# Designing a minibinder along a strand of dihydroneopterin aldolase

An exposed beta strand poses a mixed chemical problem. Its backbone offers hydrogen bonds that almost any partner strand could satisfy, while its side chains put greasy and charged groups close together. A binder has to complement both without stranding a charge away from water. Here the target is dihydroneopterin aldolase, an enzyme of folate biosynthesis, and the binder is a 65-residue miniprotein.

Target sequence: MKPFDEPFAAIDGPRLRGRGWSVFVDELKVPARVGIHAHEHEAPQPIVIDARLEYRCEPSEQGEWIDYDGYCARIASYLAHKPHTRLLETLVADIAALSFREWPALESLTLSVHKPKIRPGTKRVGVSLDWTRGDYLRWTGAAGQI

Starting binder: SLRIEFPSNPSPEEVERLVARADERLRRFFRENGLSEESLREVLRLAESLARGGPRSSLEVESDN

Modelled complex:
Amino acid sequence: MKPFDEPFAAIDGPRLRGRGWSVFVDELKVPARVGIHAHEHEAPQPIVIDARLEYRCEPSEQGEWIDYDGYCARIASYLAHKPHTRLLETLVADIAALSFREWPALESLTLSVHKPKIRPGTKRVGVSLDWTRGDYLRWTGAAGQI
Amino acid sequence: SLRIEFPSNPSPEEVERLVARADERLRRFFRENGLSEESLREVLRLAESLARGGPRSSLEVESDN
């Protein structure tokens, strides 16, 4: 019986053994073309991205490290060229998929996107996804099964 | 603010319970904070979409208060 409180003990899939690294992205503010309302199709709106990237890299494999500045720049560039996305959860899944696709060492991702609401009373709405690489692979398998 | 968490890979029965609970919590939060019906409809759609998703997720709504 493995201890319930040990790190990674609750993970039912493949376990990472002692070589995990994390990168944190806090309040990355970028424009994005997103939303279902007519006025949202007129121009990009600011969104706020928070992310925790967990990856595996041997110390001598510097080229597989996830670079904070590179990750943020890639997300901003991706969003700048992305066609309008109607649903916020679709946008979040698309960013998660990009992350796993472009950084093979990425093992898990917690990704949050908040969209500010301009209407009185509502400050913002946010979606968070927790994906493992297994989740990403299932997502690509479902999307590619046509 | 209100935060609602959705577990990974819920059964169809669990999805129904998650949607019903989220609906109740969101309507109460919007009513208590005087938030618009249009915003409520958008967030309710989002909650149902997340409840039916595979991976673990969450929704957050923050009022100006």

All structures and outcomes here are computed predictions, with no experimental confirmation.

In the starting model, the binder's second strand runs along the target from G121 to D130, making backbone hydrogen bonds. The binder's second helix lies alongside, touching the target's V125, V127 and E89. Each trial mutates the best binder so far, called the reference, and is compared with it.

## The paired strand and the neighboring helix

Trial 1 makes L59A, which ranks far worse. The binder's L59 only grazes the target's V125 and G126, yet with alanine there is no longer a reliable model of the complex. So light a contact hardly explains the result. The leucine may instead support the binder's own fold, holding the strand in place for pairing.

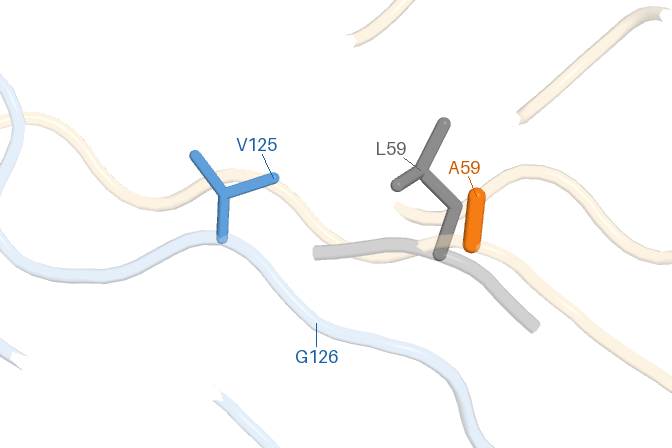
L59A beside target V125 and G126, with the old side chain in gray, the new one in orange and target residues in blue. These views use one predicted model apiece and draw its polar contacts as dashes; some don't hold up in repeat predictions, and the text doesn't count them.

Trial 2, R3Q/S57G, also ranks far worse. On the binder's first strand, R3 brushes the target's S128, while glutamine finds no lasting partner. Binder S57 rests against the target's L129, whereas glycine only skims S128 and L129. Glycine removes a side chain and tends to destabilize strands, which could matter here, but the two mutations cannot be separated.

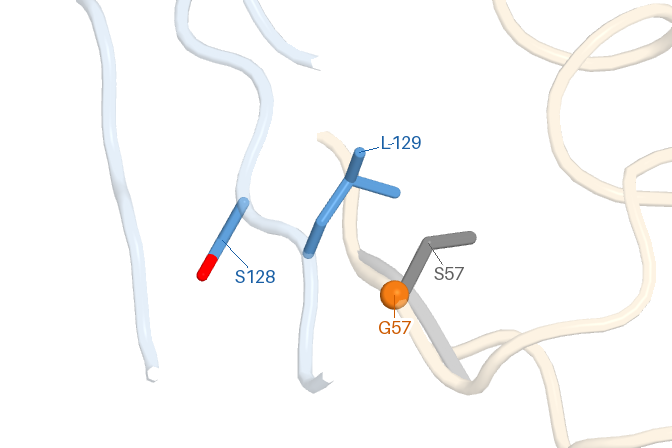
S57G with target S128 and L129.

In trial 3, L50D/E62D ranks far worse, and the binder's placement becomes uncertain. The reference packs its helix residue L50 on the target's V127, so aspartate brings a charge to a hydrophobic contact. Binder E62 forms backbone hydrogen bonds and salt bridges with the target's K123 and R124, and aspartate keeps that charge on a shorter arm. Either mutation could contribute.

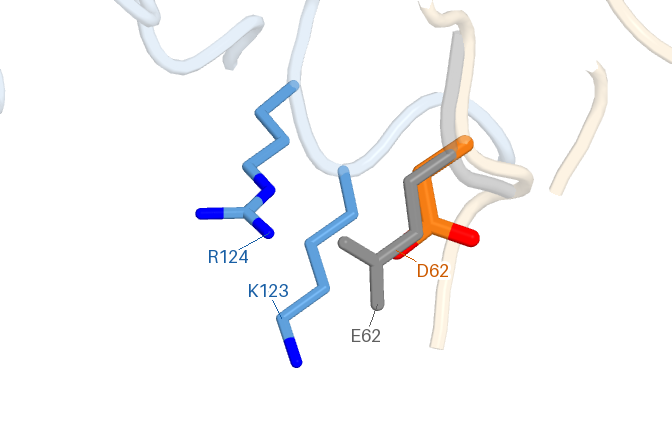
E62D laid onto the earlier design's pose, with target K123 and R124.

Trial 4 tests S57E alone, and it ranks far worse, with no dependable bound arrangement. The small serine it replaces sits on the target's L129. A longer, negatively charged side chain is probably a poor neighbor for that leucine, especially with the target's D130 nearby.

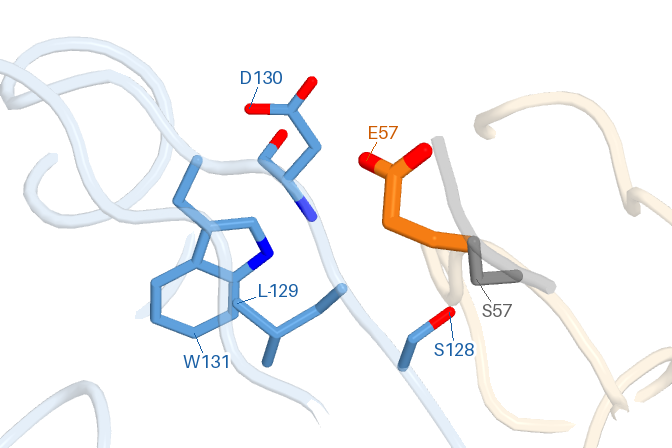
S57E with target S128, L129, D130 and W131.

The combination in trial 5, S36T/E62D/D64Y, ranks worse. Threonine gives up the faint contact between binder S36 and the target's R119. Binder D62 preserves the backbone pairing and the salt bridge to target R124, but loses the bridge to K123. Binder Y64 spreads over the target's G121, T122 and K123 and keeps the backbone bond to G121, though it lacks aspartate's additional hydrogen bond there. The lost polar contacts may outweigh the added packing. Since this complex holds together with E62D, suspicion in trial 3 shifts toward L50D.

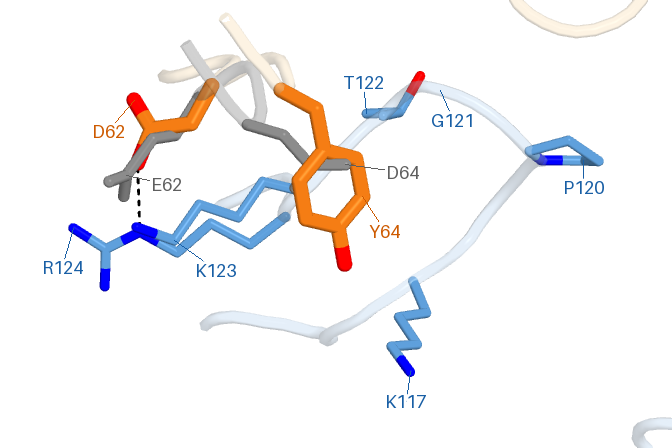
E62D and D64Y with target K117 and the stretch from P120 to R124.

Trial 6 introduces L50K, which ranks far worse and yields no convincing complex. Lysine might seem a fair match for the target's nearby E89, but it replaces the leucine that covers target V127. Both charges have now fared badly at binder position 50, suggesting that this spot needs a nonpolar side chain.

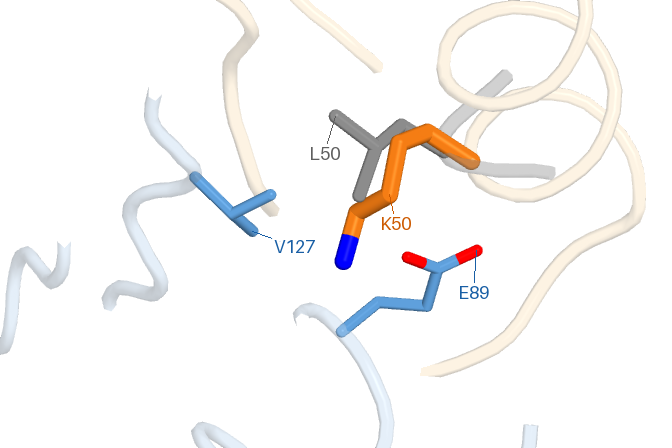
L50K with target E89 and V127.

## The charged borders

With S8K, trial 7 ranks better. The binder's S8, in a loop, has no consistent contact with the target. Lysine reaches a helix of the target and forms a salt bridge with D135, and elsewhere binder R45 gains packing on target L87. The new lysine also approaches the target's positive R138, but the favorable pairing appears to outweigh that repulsion. S8K is carried into the reference.

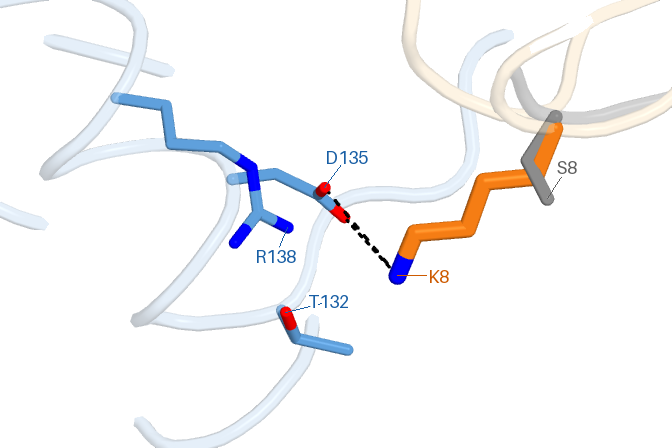
S8K with target T132, D135 and R138.

Trial 8 reverses a charge with R56D and ranks far worse. Both residues at this binder loop position pack on the target's D130 and share a backbone hydrogen bond with it. Aspartate, however, places one negative charge beside another, the likely cause of the drop. A salt bridge gained between binder E42 and target K117 does not make up for it.

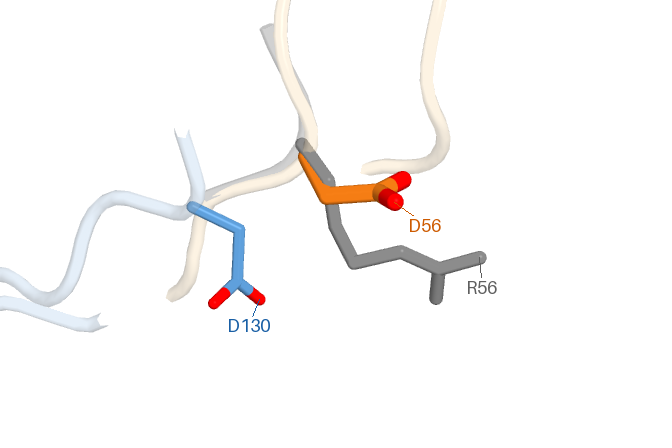
R56D with target D130.

Trial 9, E42I/D64N, ranks far worse too. In the binder's helix, E42 hydrogen-bonds to the target's H37 and forms a salt bridge with K115. Isoleucine can do neither, and only brushes target H37 and I118. Binder N64 retains the backbone bond and packing but loses the extra hydrogen bond to target G121, and binder E38 stops packing on target H37. Stripping polar partners from this region plausibly hurts, though neither mutation is tested alone.

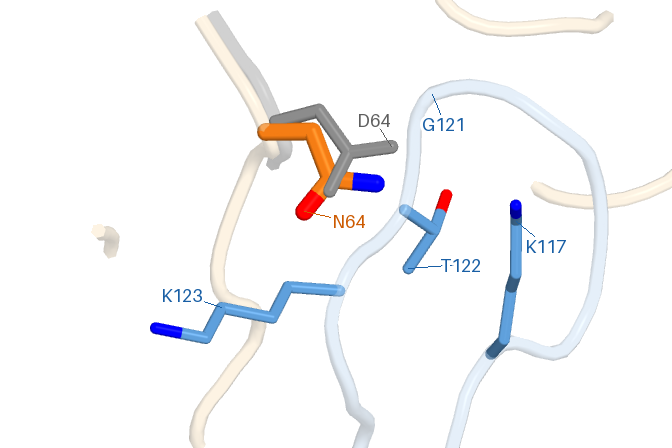
D64N with target K117, G121, T122 and K123.

## The two ends of the paired strand

In trial 10, P55I/E62L/D64E ranks far worse, leaving the binder without a trustworthy position. The reference has P55 against the target's W131 and D135, E62 bridging to target K123 and R124, and D64 bonded to target G121. Leucine cannot form those salt bridges, and replacing proline frees the loop's backbone. Either could be costly, but there are no reliable new contacts to distinguish them.

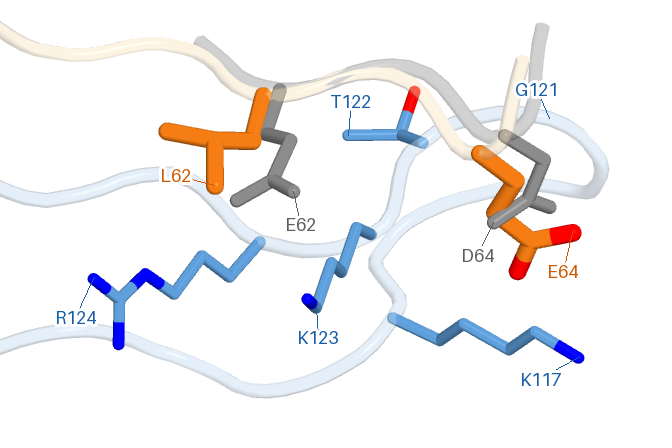
D64E and E62L with target K117 and the stretch from G121 to R124.

Trial 11 pairs P55Q/S57T and ranks better. Binder Q55 trades proline's packing on the target's W131 and D135 for packing on L129 and a hydrogen bond to W131. Binder T57 stays against target L129, and its branched, uncharged side chain suits a beta strand. The gain comes even though binder E38 loses its contacts with target H37 and binder R45 leaves target L87. Both mutations join the reference, and the credit belongs to the pair.

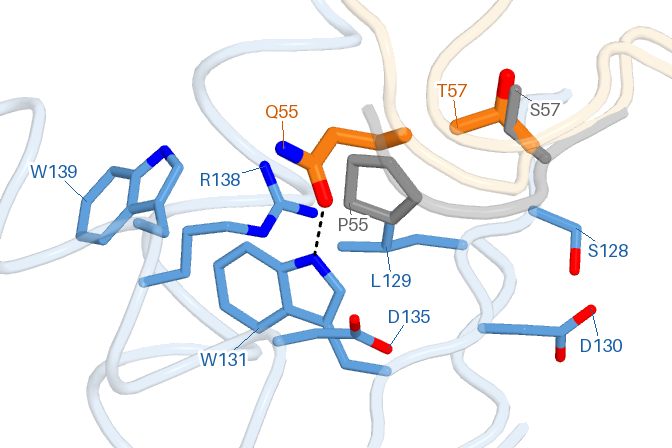
P55Q and S57T with target S128 to W131, D135, R138 and W139.

D64E alone, in trial 12, ranks about the same, so the reference keeps aspartate. Glutamate preserves the backbone bond to the target's G121 and the packing on G121 and K123, losing only the additional hydrogen bond. That bond therefore seems dispensable, which points toward the other changes as the trouble in trials 5, 9 and 10.

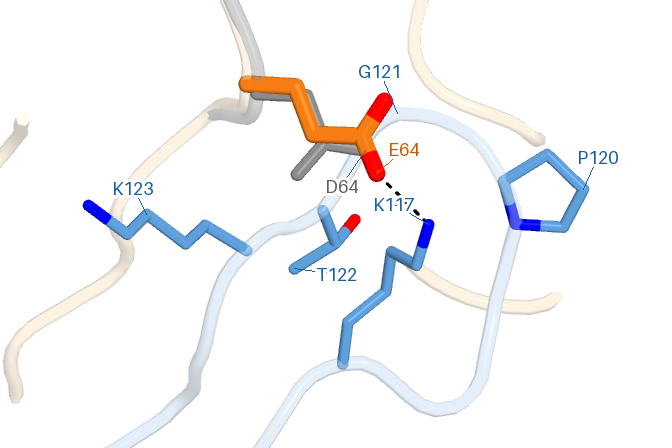
D64E with target K117 and the stretch from P120 to K123.

## The sheet surface and the adjoining loop

Trial 13 brings in S39L/E42D/E60F and ranks better. Where binder S39 touches only the target's R119, leucine packs on I118, R119, T122 and V125. Binder D42 keeps the hydrogen bond to target H37 and packs against it, while giving up the salt bridge to K115. Binder F60 surrenders glutamate's salt bridge with target R124, but keeps the backbone bond to G126 and lies across S112, H114, R124, G126 and V127.

Because the target's G126 has no side chain, it plausibly leaves room for a ring on the sheet. Elsewhere, binder S36 gains packing on target R119 and binder E62 on target R124, while binder V43 loses target V125. Broader nonpolar coverage may explain the gain, though no mutation is isolated. All three are carried forward.

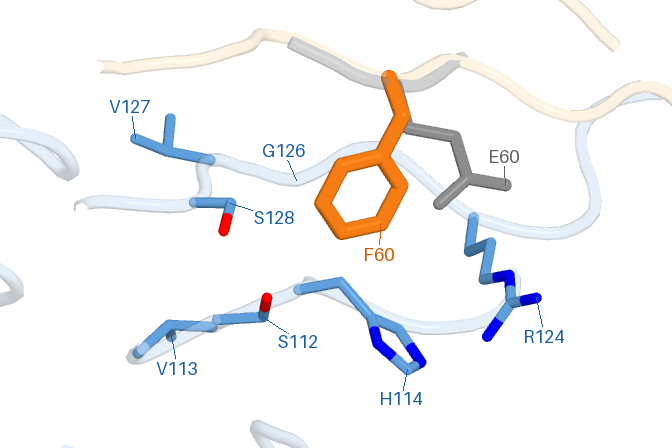
E60F with target S112, V113, H114, R124, G126, V127 and S128.

Trial 14 tries D64E on this new reference, and again it ranks about the same. This time glutamate keeps both kinds of hydrogen bond to the target's G121 and extends its packing to T122 and K123. The extra contact brings no clear benefit, so aspartate stays.

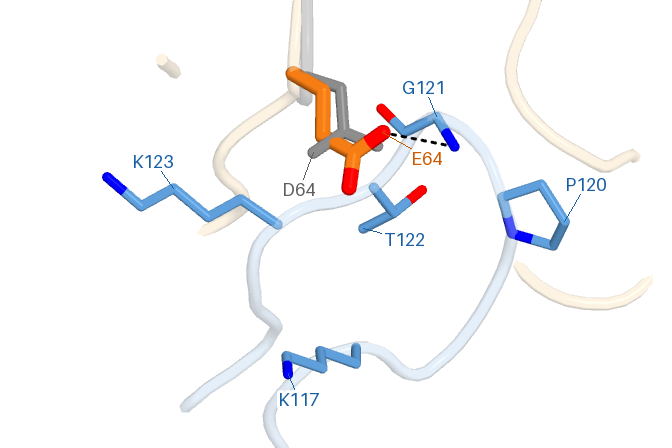
D64E with target K117, P120, G121, T122 and K123.

In trial 15, L35F/T57S/F60E ranks worse. Binder F35 packs on the target's K123 instead of G121, and binder S57 still touches target L129. Binder E60 keeps the backbone bond to target G126 but loses the ring's broad packing. The binder also loses packing from S36 to target R119, L39 to target V125 and E62 to target K123, while its R45 picks up target I36. The result fits a useful role for F60 without singling it out.

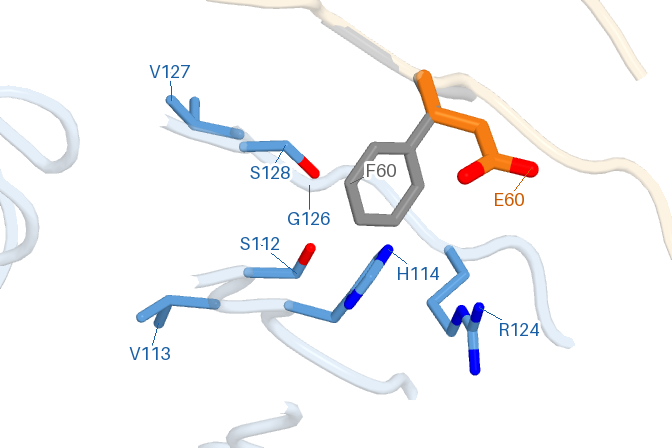
F60E with target S112, V113, H114, R124, G126, V127 and S128.

Trial 16, L35Q/L39V/E62R, ranks worse. Binder Q35 drops leucine's contact with the target's G121, and the shorter binder V39 only grazes target V125. Binder R62 loses the salt bridges and the backbone bond to target K123, and puts a positive charge beside target R124. The binder's S36 and E38 also let go of target R119, and its D64 loses the backbone bond to target G121. New contacts from binder N33 and V61 to target K123, and binder V43 to target V125, do not compensate. Lost packing and charge repulsion probably both contribute.

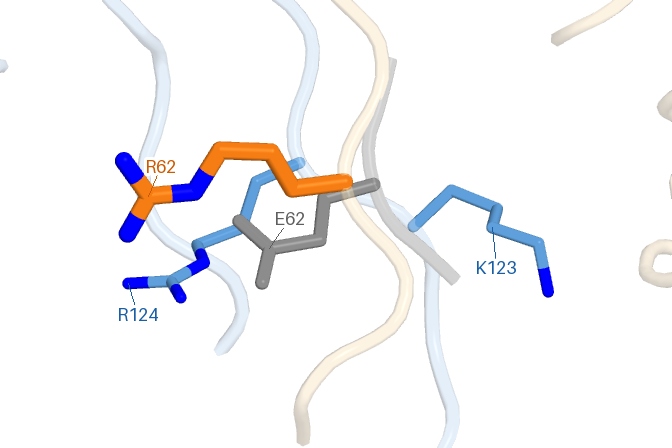
E62R with target K123 and R124.

## What this target wants from a binder

The best design is the one from trial 13, carrying S8K/S39L/E42D/P55Q/S57T/E60F. It ranks far better than the start, and its interface is predicted with confidence.

Final binder: SLRIEFPKNPSPEEVERLVARADERLRRFFRENGLSEELLRDVLRLAESLARGGQRTSLFVESDN

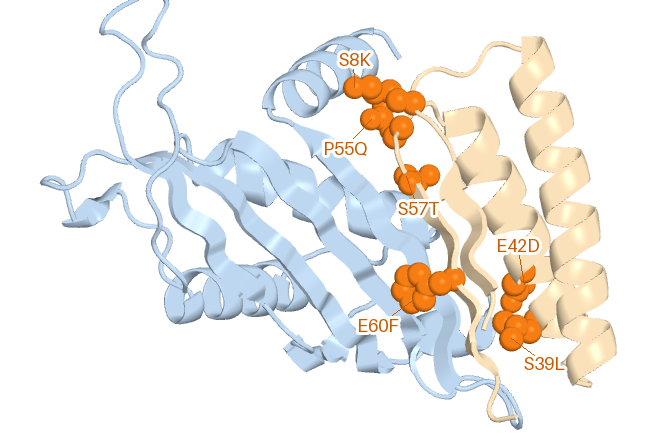
The final complex, with the target in pale blue, the binder in pale orange and side chains that differ from the start as orange spheres.

The predictions favor a binder strand paired with the target's backbone through binder positions 56, 58, 60, 62 and 64, backed by nonpolar packing. That means leucine at 50 against target V127, and leucine at 59, probably for the binder's own structure. Leucine at 39 near target I118 and V125, and phenylalanine at 60 over target G126, are favored too, though the evidence comes from combined mutations.

Around that packing, the predictions favor complementary polar groups: binder K8 for target D135, an acidic residue at 42 for target H37, glutamine at 55 for target W131, and glutamate at 62 for target K123 and R124. Binder R45 and S49 meet target E89 in both the starting and final models, but are never varied. Position 57 suits a small, uncharged side chain such as threonine, and position 64 accepts either acidic residue.

The changes to avoid, by these predictions, are a charge at binder position 50, glutamate at 57, shrinking L59 to alanine, and a negative residue at 56 beside target D130. Glycine at 57, isoleucine at 42 and leucine or arginine at 62 also look unfavorable, although each appears only alongside other mutations.